# Varying a nanobody against ribosomal protein bL21

A threonine on a strand of bL21, a protein of the bacterial large ribosomal subunit, offers a binder both backbone hydrogen bonds and a small polar side chain. Nearby lie a hydrophobic patch and several charged residues.

Target sequence: MYAVIETGGKQYRVEPGQVLVVEKLPGEPGEELTFQNLLMVVGDEGEPVVGTPYVPGAKALATVLGQERGKKILVFKYKPKSNYRRRQGHRQSQTRVRIDRIEL

Starting nanobody: QLQLVESGGGLVQPGGSLRLSCEASGFTFSTLDYGWYRQAPGKQRELVAFIERGGSTYYADSVKGRFTISRDNAKNTVYLQMNSLRPEDTAIYYCATEKIIDSDGSVTRRYWGKGTPVTVSS

In silico complex, binder last:
């Protein structure tokens, strides 16, 4: 069984037990989260259920594993406006979660 | 701090009644939906009753006609009136609410109370 979820403007193929890293979400390790925008759900033996755009009532339940930071890219503090516009990378906070189950 | 506190559980005979209360603090109570869930030993936690911010209610088939969920926005409290109790209603009862936690509304977090045990036995 797997699903395609959409969060933070990105799509992820997920299945129970899978670890996923997404844009920062609040939560301590062990806390539960629910992804509620599922584009598609495919059961083990069943036909795909495809959303228009989301499958109504379908959810992916997850547990926070930890909070992480992306690679450090320092912003120049003395000329922030001019350098900020030229800087493409920025340290991004991320949340590591485990997908526990998919519910229809 | 965001907190849900259940009370009103206990030991009751079959056919008896209990009223559970769930007091919410740190939430904007009137803007949220609330549910009562239960978990019997060795079973998965299940939704029992649900009440939307606008007052609409939903019940599991196993409790329809016996349980009534209600809310009092002035007291930040959700109630579960349980009548005609049966031994199979024995469980720990949990109050819960969900809150959107991301900017595009794709993720919710469910907040749980600590639970209040209910035992229906002779």
């Amino acid at each position: 069984m797997y699903a395609v979820i959409e969060t933070g403007g990105k799509q992820y193929r997920v299945e129970p037990g899978q670890v996923l890293v997404v844009e920062k979400l609040p939560g301590e390790p062990g806390e539960e989260l629910t992804f509620q925008n599922l584009l598609m759900v495919v059961g083990d033996e069943g036909e795909p259920v495809v959303g228009t755009p989301y499958v109504p009532g379908a959810k992916a339940l997850a547990t926070v594993l930890g909070q992480e930071r992306g690679k450090k890219i320092l912003v120049f503090k003395y000329k922030p406006k001019s350098n900020y516009r030229r800087r493409q990378g920025h340290r991004q906070s991320q949340t590591r979660v485990r997908i526990d189950r998919i519910e229809l | 701090q965001l907190q849900l506190v259940e009370s009103g559980g206990g030991l009751v005979q079959p056919g008896g009644s209990l009223r559970l209360s769930c007091e919410a603090s740190g939430f904007t109570f009137s803007t949220l939906d609330y549910g009562w869930y239960r978990q019997a030993p060795g079973k998965q936690r299940e939704l029992v009753a649900f009440i939307e911010r606008g007052g609409s209610t939903y019940y599991a088939d196993s409790v329809k006609g016996r349980f009534t969920i209600s809310r009092d926005n002035a007291k930040n409290t959700v109630y579960l009136q349980m009548n005609s109790l049966r031994p199979e209603d024995t469980a720990i009862y949990y109050c819960a609410t969900e809150k959107i936690i991301d900017s595009d509304g794709s993720v919710t977090r469910r907040y749980w109370g600590k639970g209040t045990p209910v035992t229906v036995s002779s």

The nanobody's CDR3 loop pairs its backbone with that threonine, target Thr34, and with target Gln36, while binder Val107 rests against target Leu25, Leu33 and Phe35. Numbering is sequential along each chain, and residues belong to the binder unless marked as the target's. Every structure and outcome here is computed, with no assay behind it.

## Candidate 1: I100V, T108V

In CDR3, Ile100 grazes target Gln36, and Thr108 pairs its backbone with target Thr34. Is this variant a weaker or stronger partner than the start?

Prediction: Stronger, it appears, so it becomes the reference, the design that subsequent mutations build on. Val108 keeps the pairing and settles against target Thr34 and Gln36. That packing may explain the gain, though I100V could contribute.

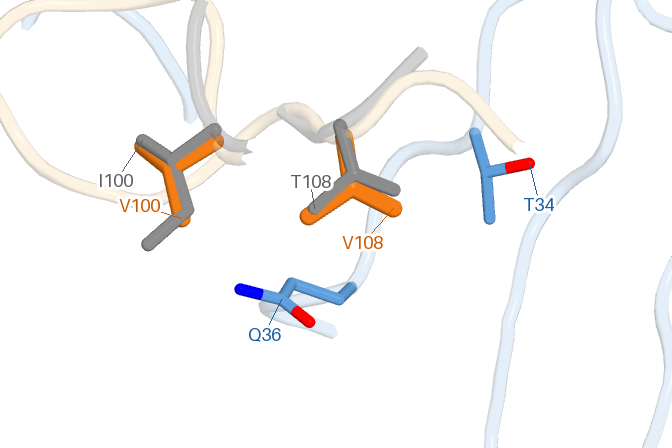
T108V and I100V near target Thr34 and Gln36, with old side chains gray, new ones orange and target residues blue. These views use one predicted model apiece and draw its polar contacts as dashes; the description keeps to bonds found in a majority of the models.

## Candidate 2: E98D, D104R, V108G

In CDR3, Glu98 forms a salt bridge with target Lys59, Asp104 hydrogen-bonds to the backbone of target Gly8, and Val108 lies against the strand. Do these mutations improve complementarity?

Prediction: Yes, modelled binding improves, and this is the new reference. Asp98 keeps the bridge and adds hydrogen bonds to target Thr34 and Gln36. Gly108 gains a bond to target Thr34, while Arg104 gives up the bond to target Gly8. In CDR2, Phe50 and Tyr58 now reach target Gly57 and Pro56, perhaps because shorter side chains let the nanobody sit closer.

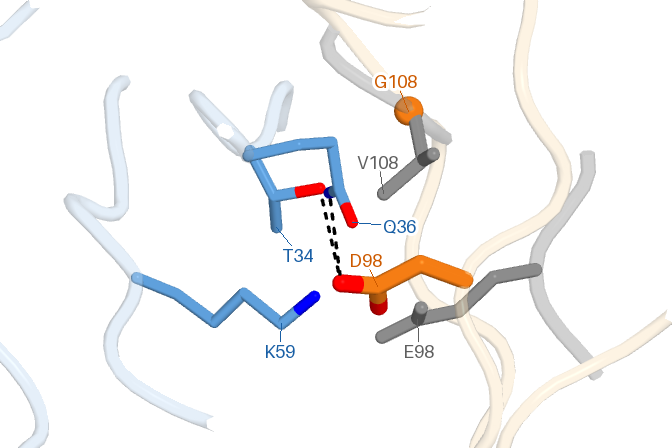
V108G and E98D beside target Thr34, Gln36 and Lys59.

## Candidate 3: D98T, G108A

Asp98 engages target Thr34, Gln36 and Lys59, and Gly108 bonds to target Thr34. A colleague expects poorer binding: does the model agree?

Prediction: Yes, far poorer, and the reference stays. No reliable pose emerges, so contacts cannot separate the lost charge from the added methyl group.

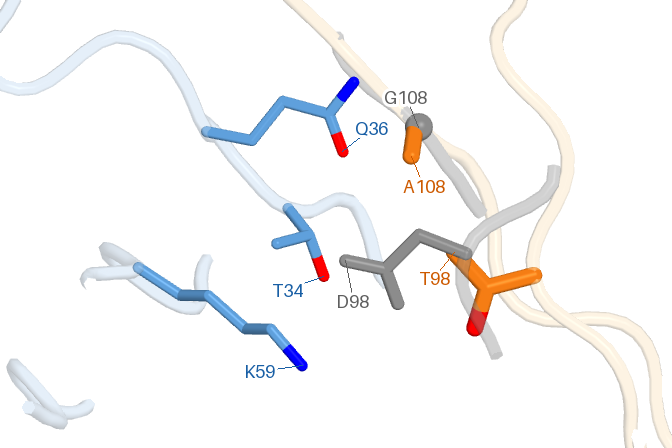
G108A and D98T with target Thr34, Gln36 and Lys59.

## Candidate 4: T31I, V100P, D102G

Thr31 in CDR1 and Val100 and Asp102 in CDR3 make no lasting target contact. Is this variant a weaker or stronger partner?

Prediction: Weaker, it appears, and it is dropped. The new residues make no lasting contact either, leaving the loss unexplained.

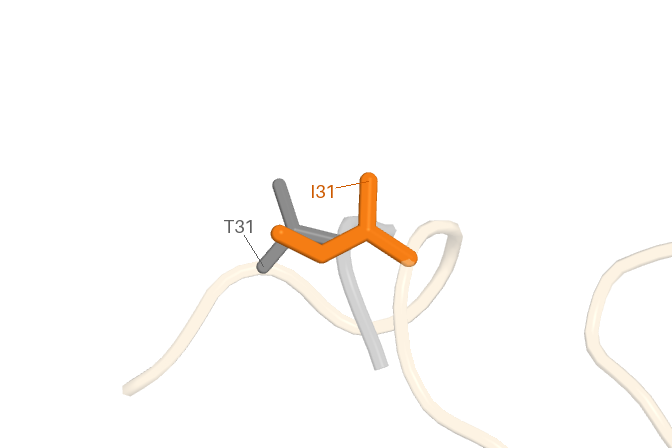
T31I, with no target residue close enough to draw.

## Candidate 5: D98T, D102N, G108A

Asp98 and Gly108 both bond to target Thr34, while Asp102 has no regular partner. Does this trio improve the fit?

Prediction: No, computed binding worsens sharply, and the model cannot place the nanobody with confidence. Adding D102N does not rescue candidate 3.

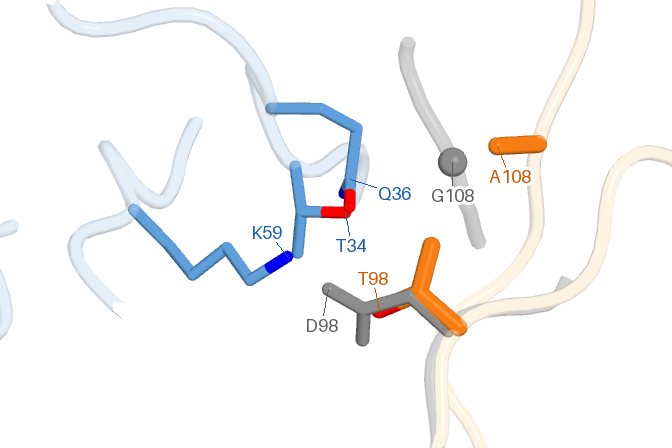
G108A and D98T, overlaid on the reference pose, near target Thr34, Gln36 and Lys59.

## Candidate 6: D102N, R104D, G108A

Asp102 is free of the target, Arg104 brushes target Gly8 and Gly9, and Gly108 pairs with the strand. Would a colleague be right to expect poorer binding?

Prediction: Yes, much poorer, with no dependable pose. Asp98 is retained, so it apparently cannot secure the interface alone.

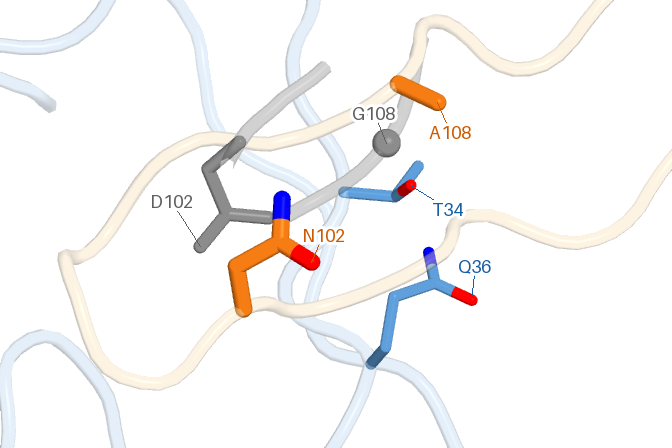
G108A and D102N, overlaid on the reference pose, near target Thr34 and Gln36.

## Candidate 7: D98N, I101D, S106I

Asp98 bridges to target Lys59. Further along CDR3, Ile101 leans on target Pro26 and Ser106 hydrogen-bonds to target Thr7. Is the variant weaker or stronger?

Prediction: Far weaker, and its placement is uncertain. Each mutation removes a plausibly useful feature: a charge, a hydrophobic surface or a hydroxyl.

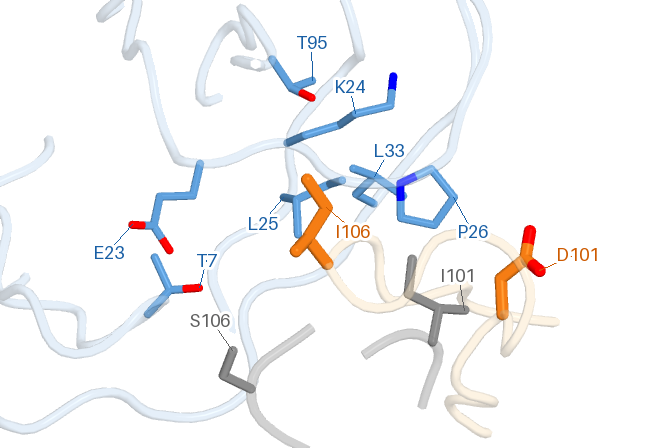
S106I and I101D, overlaid on the reference pose, among target Thr7, Leu25, Pro26 and Leu33.

## Candidate 8: D98N, G108I, R110K

Asp98, Gly108 and CDR3's Arg110 all meet target Thr34, and Arg110 also forms a salt bridge with target Glu103. Does complementarity improve?

Prediction: No, modelled binding falls steeply, without a trustworthy pose. Branched isoleucine may crowd the strand, but its effect is not isolated.

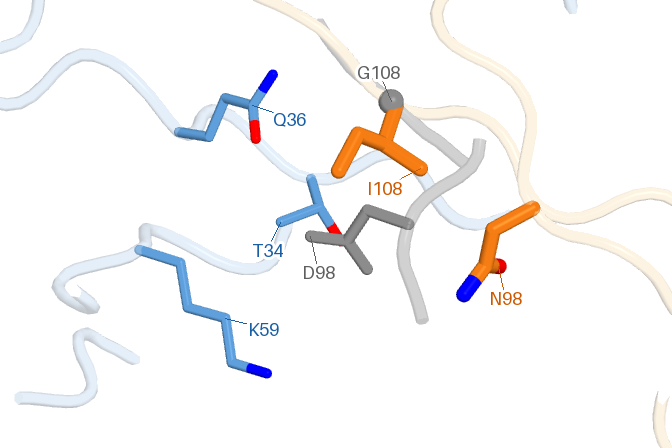
G108I and D98N beside target Thr34, Gln36 and Lys59.

## Candidate 9: D98T, D102N

Asp98 links target Thr34, Gln36 and Lys59, whereas Asp102 holds nothing steadily. Is the variant a poorer binder, as a colleague suggests?

Prediction: Yes, by a wide margin. Thr98 touches target Thr34 but loses the hydrogen bonds and salt bridge, a likely cost in this version of the loop. Asn102 only skims target Leu25 and Pro26.

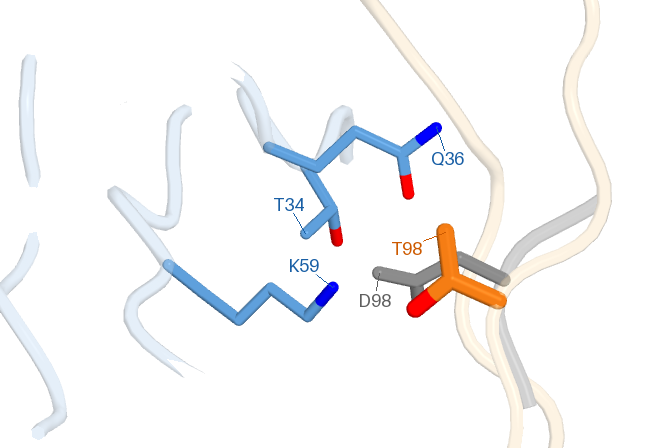
D98T with target Thr34, Gln36 and Lys59.

## Candidate 10: D102N, G108A

Asp102 lacks a steady partner, and Gly108 bonds to target Thr34. Does this pair make a weaker or stronger binder?

Prediction: Weaker, it appears, so the reference holds. Ala108 keeps those bonds and meets target Gln36, but Ser106 lets go of target Thr7, suggesting a shift in the loop.

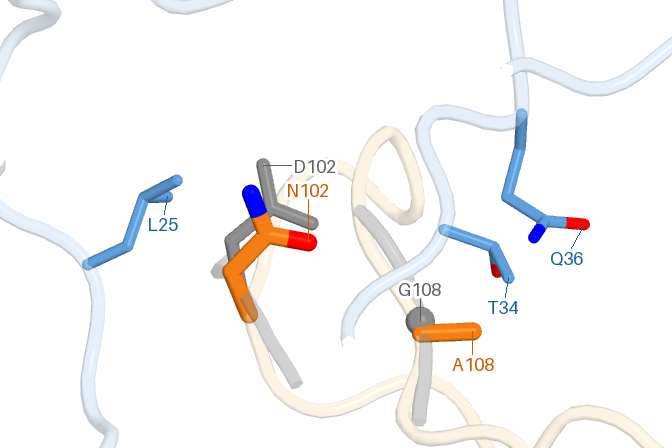
G108A and D102N near target Leu25, Thr34 and Gln36.

## Candidate 11: I101V, S106G, R110W

Ile101 contacts target Pro26, Ser106 bonds to target Thr7, and Arg110 pairs with target Glu103. Do the replacements improve the fit?

Prediction: No, expected binding is far worse, and no convincing pose forms. Lost polar contacts or trimmed packing could be responsible.

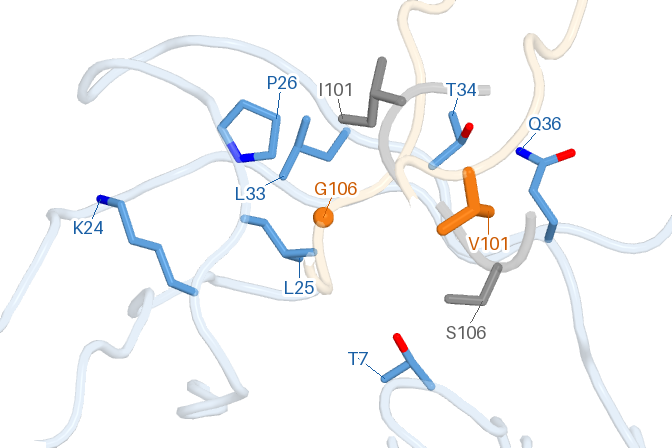
S106G and I101V, overlaid on the reference pose, near target Thr7, Pro26, Leu33 and Gln36.

## Candidate 12: T31S, V100P, S103G

Thr31, Val100 and CDR3's Ser103 have no persistent target contacts. A colleague expects poorer binding: is that borne out?

Prediction: No, computed binding is comparable, and the reference stays. Pro100 grazes target Gln36. Framework Leu47 gains packing against target Gly57 and Leu104, and Ile101 against target Leu33, perhaps offsetting hydrogen bonds lost by Asp98 and Gly108.

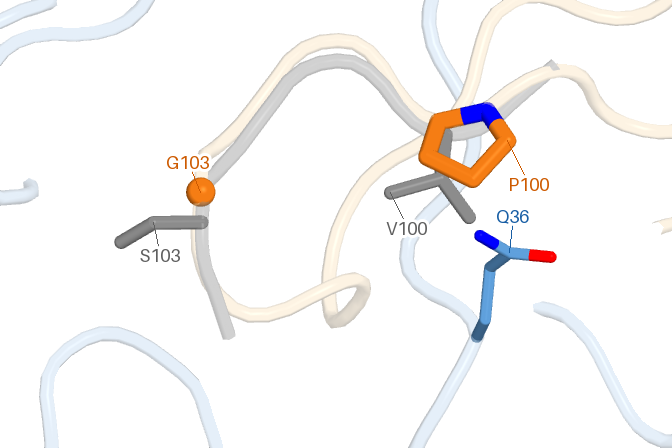
V100P and S103G with target Gln36.

## Candidate 13: F50V, G105A, R110F

Phe50 rests on target Gly57 and Lys59, CDR3's Gly105 skims target Gln36 and Asn37, and Arg110 bridges to target Glu103. Is this a weaker or stronger partner?

Prediction: Much weaker, with no reliable placement. Losing the aromatic ring at 50 or the charge at 110 may matter.

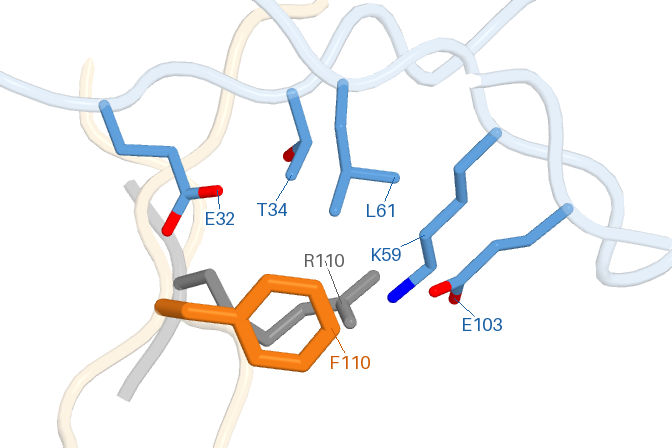
R110F among target Glu32, Thr34, Lys59, Leu61 and Glu103.

## Candidate 14: T31I, Y58N

Thr31 has no steady contact, while Tyr58 lies against target Pro56. Does complementarity improve?

Prediction: No, modelled binding worsens greatly and the pose is uncertain. Aromatic rings pack well against proline, making Y58N a suspect, although T31I also appears in the weaker candidate 4.

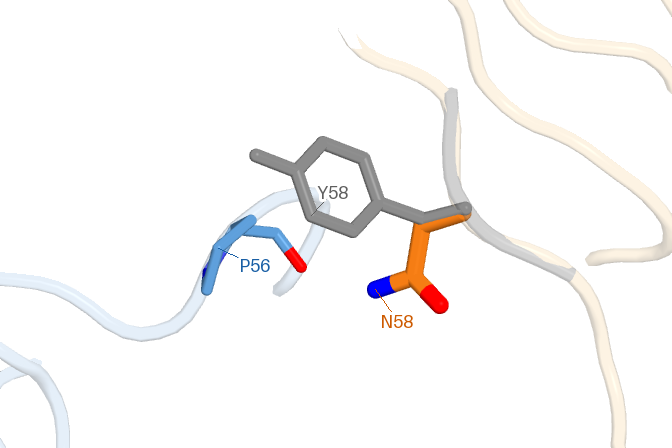
Y58N, overlaid on the reference pose, beside target Pro56.

## Candidate 15: T31S, R104D, G108A

Thr31 sits outside the interface, Arg104 brushes target Gly8 and Gly9, and Gly108 bonds to target Thr34. Does the model share a colleague's expectation of poorer binding?

Prediction: Yes, far poorer, with no settled pose. Candidate 6 also carries R104D and G108A, which casts suspicion on that pair in this background.

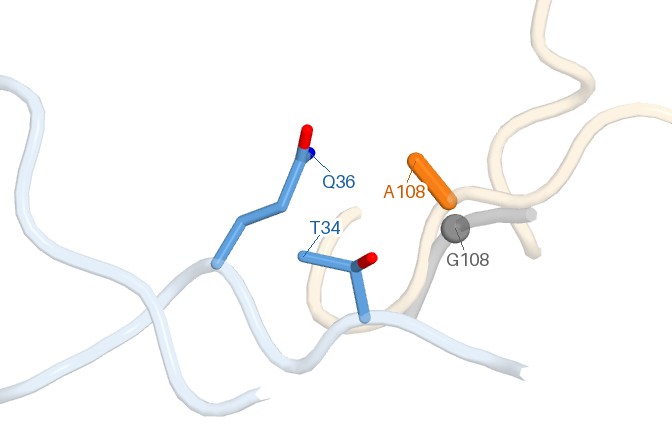
G108A beside target Thr34 and Gln36.

## Candidate 16: D98T, V100P, G108A

Asp98 engages target Thr34, Gln36 and Lys59, Val100 has no steady contact, and Gly108 pairs with the strand. Is the variant weaker or stronger?

Prediction: Stronger, it appears, and it becomes the reference. Thr98 hydrogen-bonds to target Gln36 and leans on target Lys59, while Ala108 keeps the backbone pairing. Phe50 gains target Pro56, and Ile101 regains target Leu33.

Only V100P separates this design from candidate 3, yet the proline merely grazes target Gln36. Proline restricts the backbone, so it may shape the loop to suit Thr98 and Ala108. Candidates 4 and 12 carry it without those partners and show no gain.

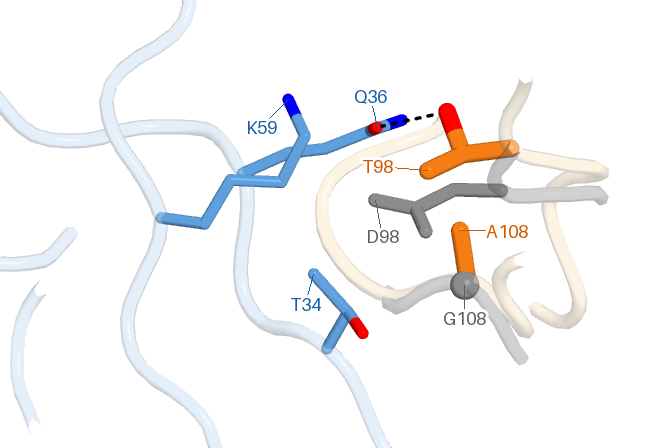
D98T and G108A with target Thr34, Gln36 and Lys59.

## Candidate 17: F50T, R104H

Phe50 covers target Pro56 and Gly57, and Arg104 lightly touches target Gly8, Gly9 and Asn37. Do these mutations improve the fit?

Prediction: No, computed binding drops sharply, leaving no dependable pose. Threonine is probably too small to replace the ring, though R104H may contribute.

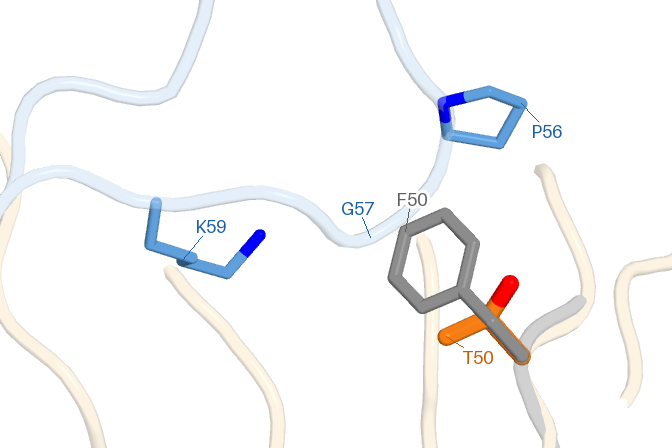
F50T, overlaid on the reference pose, near target Pro56, Gly57 and Lys59.

## Candidate 18: T98D, I101V

Thr98 meets target Gln36 and Lys59, and Ile101 spans target Pro26 and Leu33. Is a colleague right to expect poorer binding?

Prediction: Yes, and the reference stays. Asp98 restores the salt bridge but lacks the bond to target Gln36. Val101 misses target Leu33 and Phe50 leaves target Pro56, losses that may outweigh the charge pair.

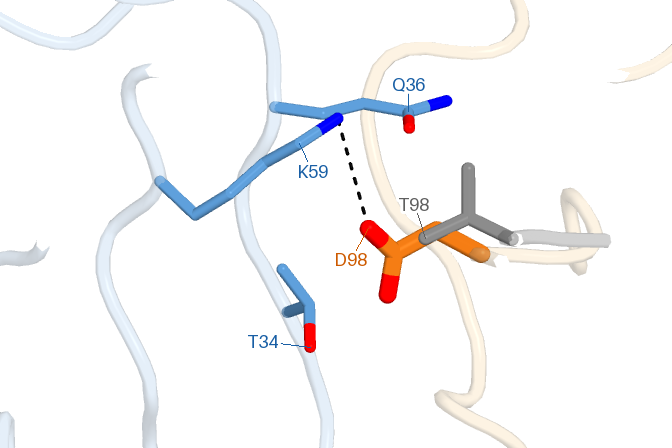
T98D beside target Thr34, Gln36 and Lys59.

## Candidate 19: G54D, T98D, R104D

Gly54 in CDR2 has no steady contact, Thr98 bonds to target Gln36, and Arg104 skims the loop around target Gly8. Is this partner weaker or stronger?

Prediction: Weaker, it appears, and it is dropped. Asp54 and Asp104 make little or no contact, while Asp98 bonds to target Thr34 and Lys59. Again Phe50 loses target Pro56 and Ile101 loses target Leu33, suggesting that aspartate at 98 seats this version of the loop less well.

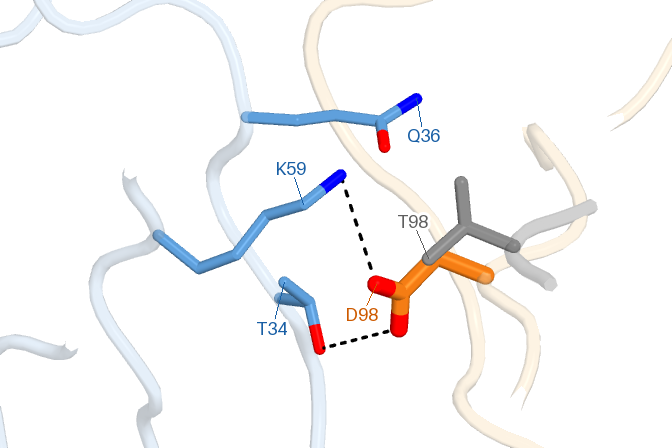
T98D with target Thr34, Gln36 and Lys59.

## What this target wants

Candidate 16 ranks best overall, with predicted binding far better than the start's and a confidently modelled interface. It differs from the start by E98T, I100P, D104R and T108A.

Final sequence: QLQLVESGGGLVQPGGSLRLSCEASGFTFSTLDYGWYRQAPGKQRELVAFIERGGSTYYADSVKGRFTISRDNAKNTVYLQMNSLRPEDTAIYYCATTKPIDSRGSVARRYWGKGTPVTVSS

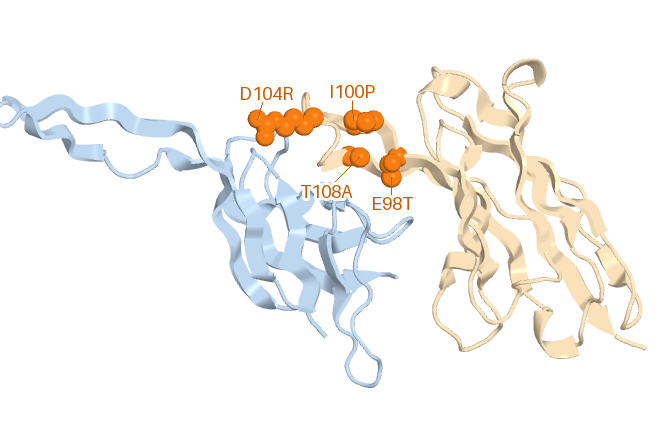
The final complex, with the target pale blue, the binder pale orange and side chains that differ from the start as orange spheres.

The predictions favor a CDR3 whose backbone pairs with target Gln36 and Thr34 through Ser106 and a small residue at 108. Ser106 also offers a hydroxyl to target Thr7, while hydrophobic Ile101 and Val107 cover the patch around target Leu33. Arg109 and Arg110 complement target Glu31 and Glu103, and aromatic Phe50 and Tyr58 cover the loop at target Pro56. Positions 107 and 109 are never varied, so their case rests on contacts alone.

Positions 98, 100 and 108 are best chosen together. Aspartate, valine and glycine do well, and threonine, proline and alanine do better. The predictions argue against that threonine and alanine without the proline and, on the evidence of combined mutations, against shrinking the aromatics or replacing Ile101, Ser106 or Arg110.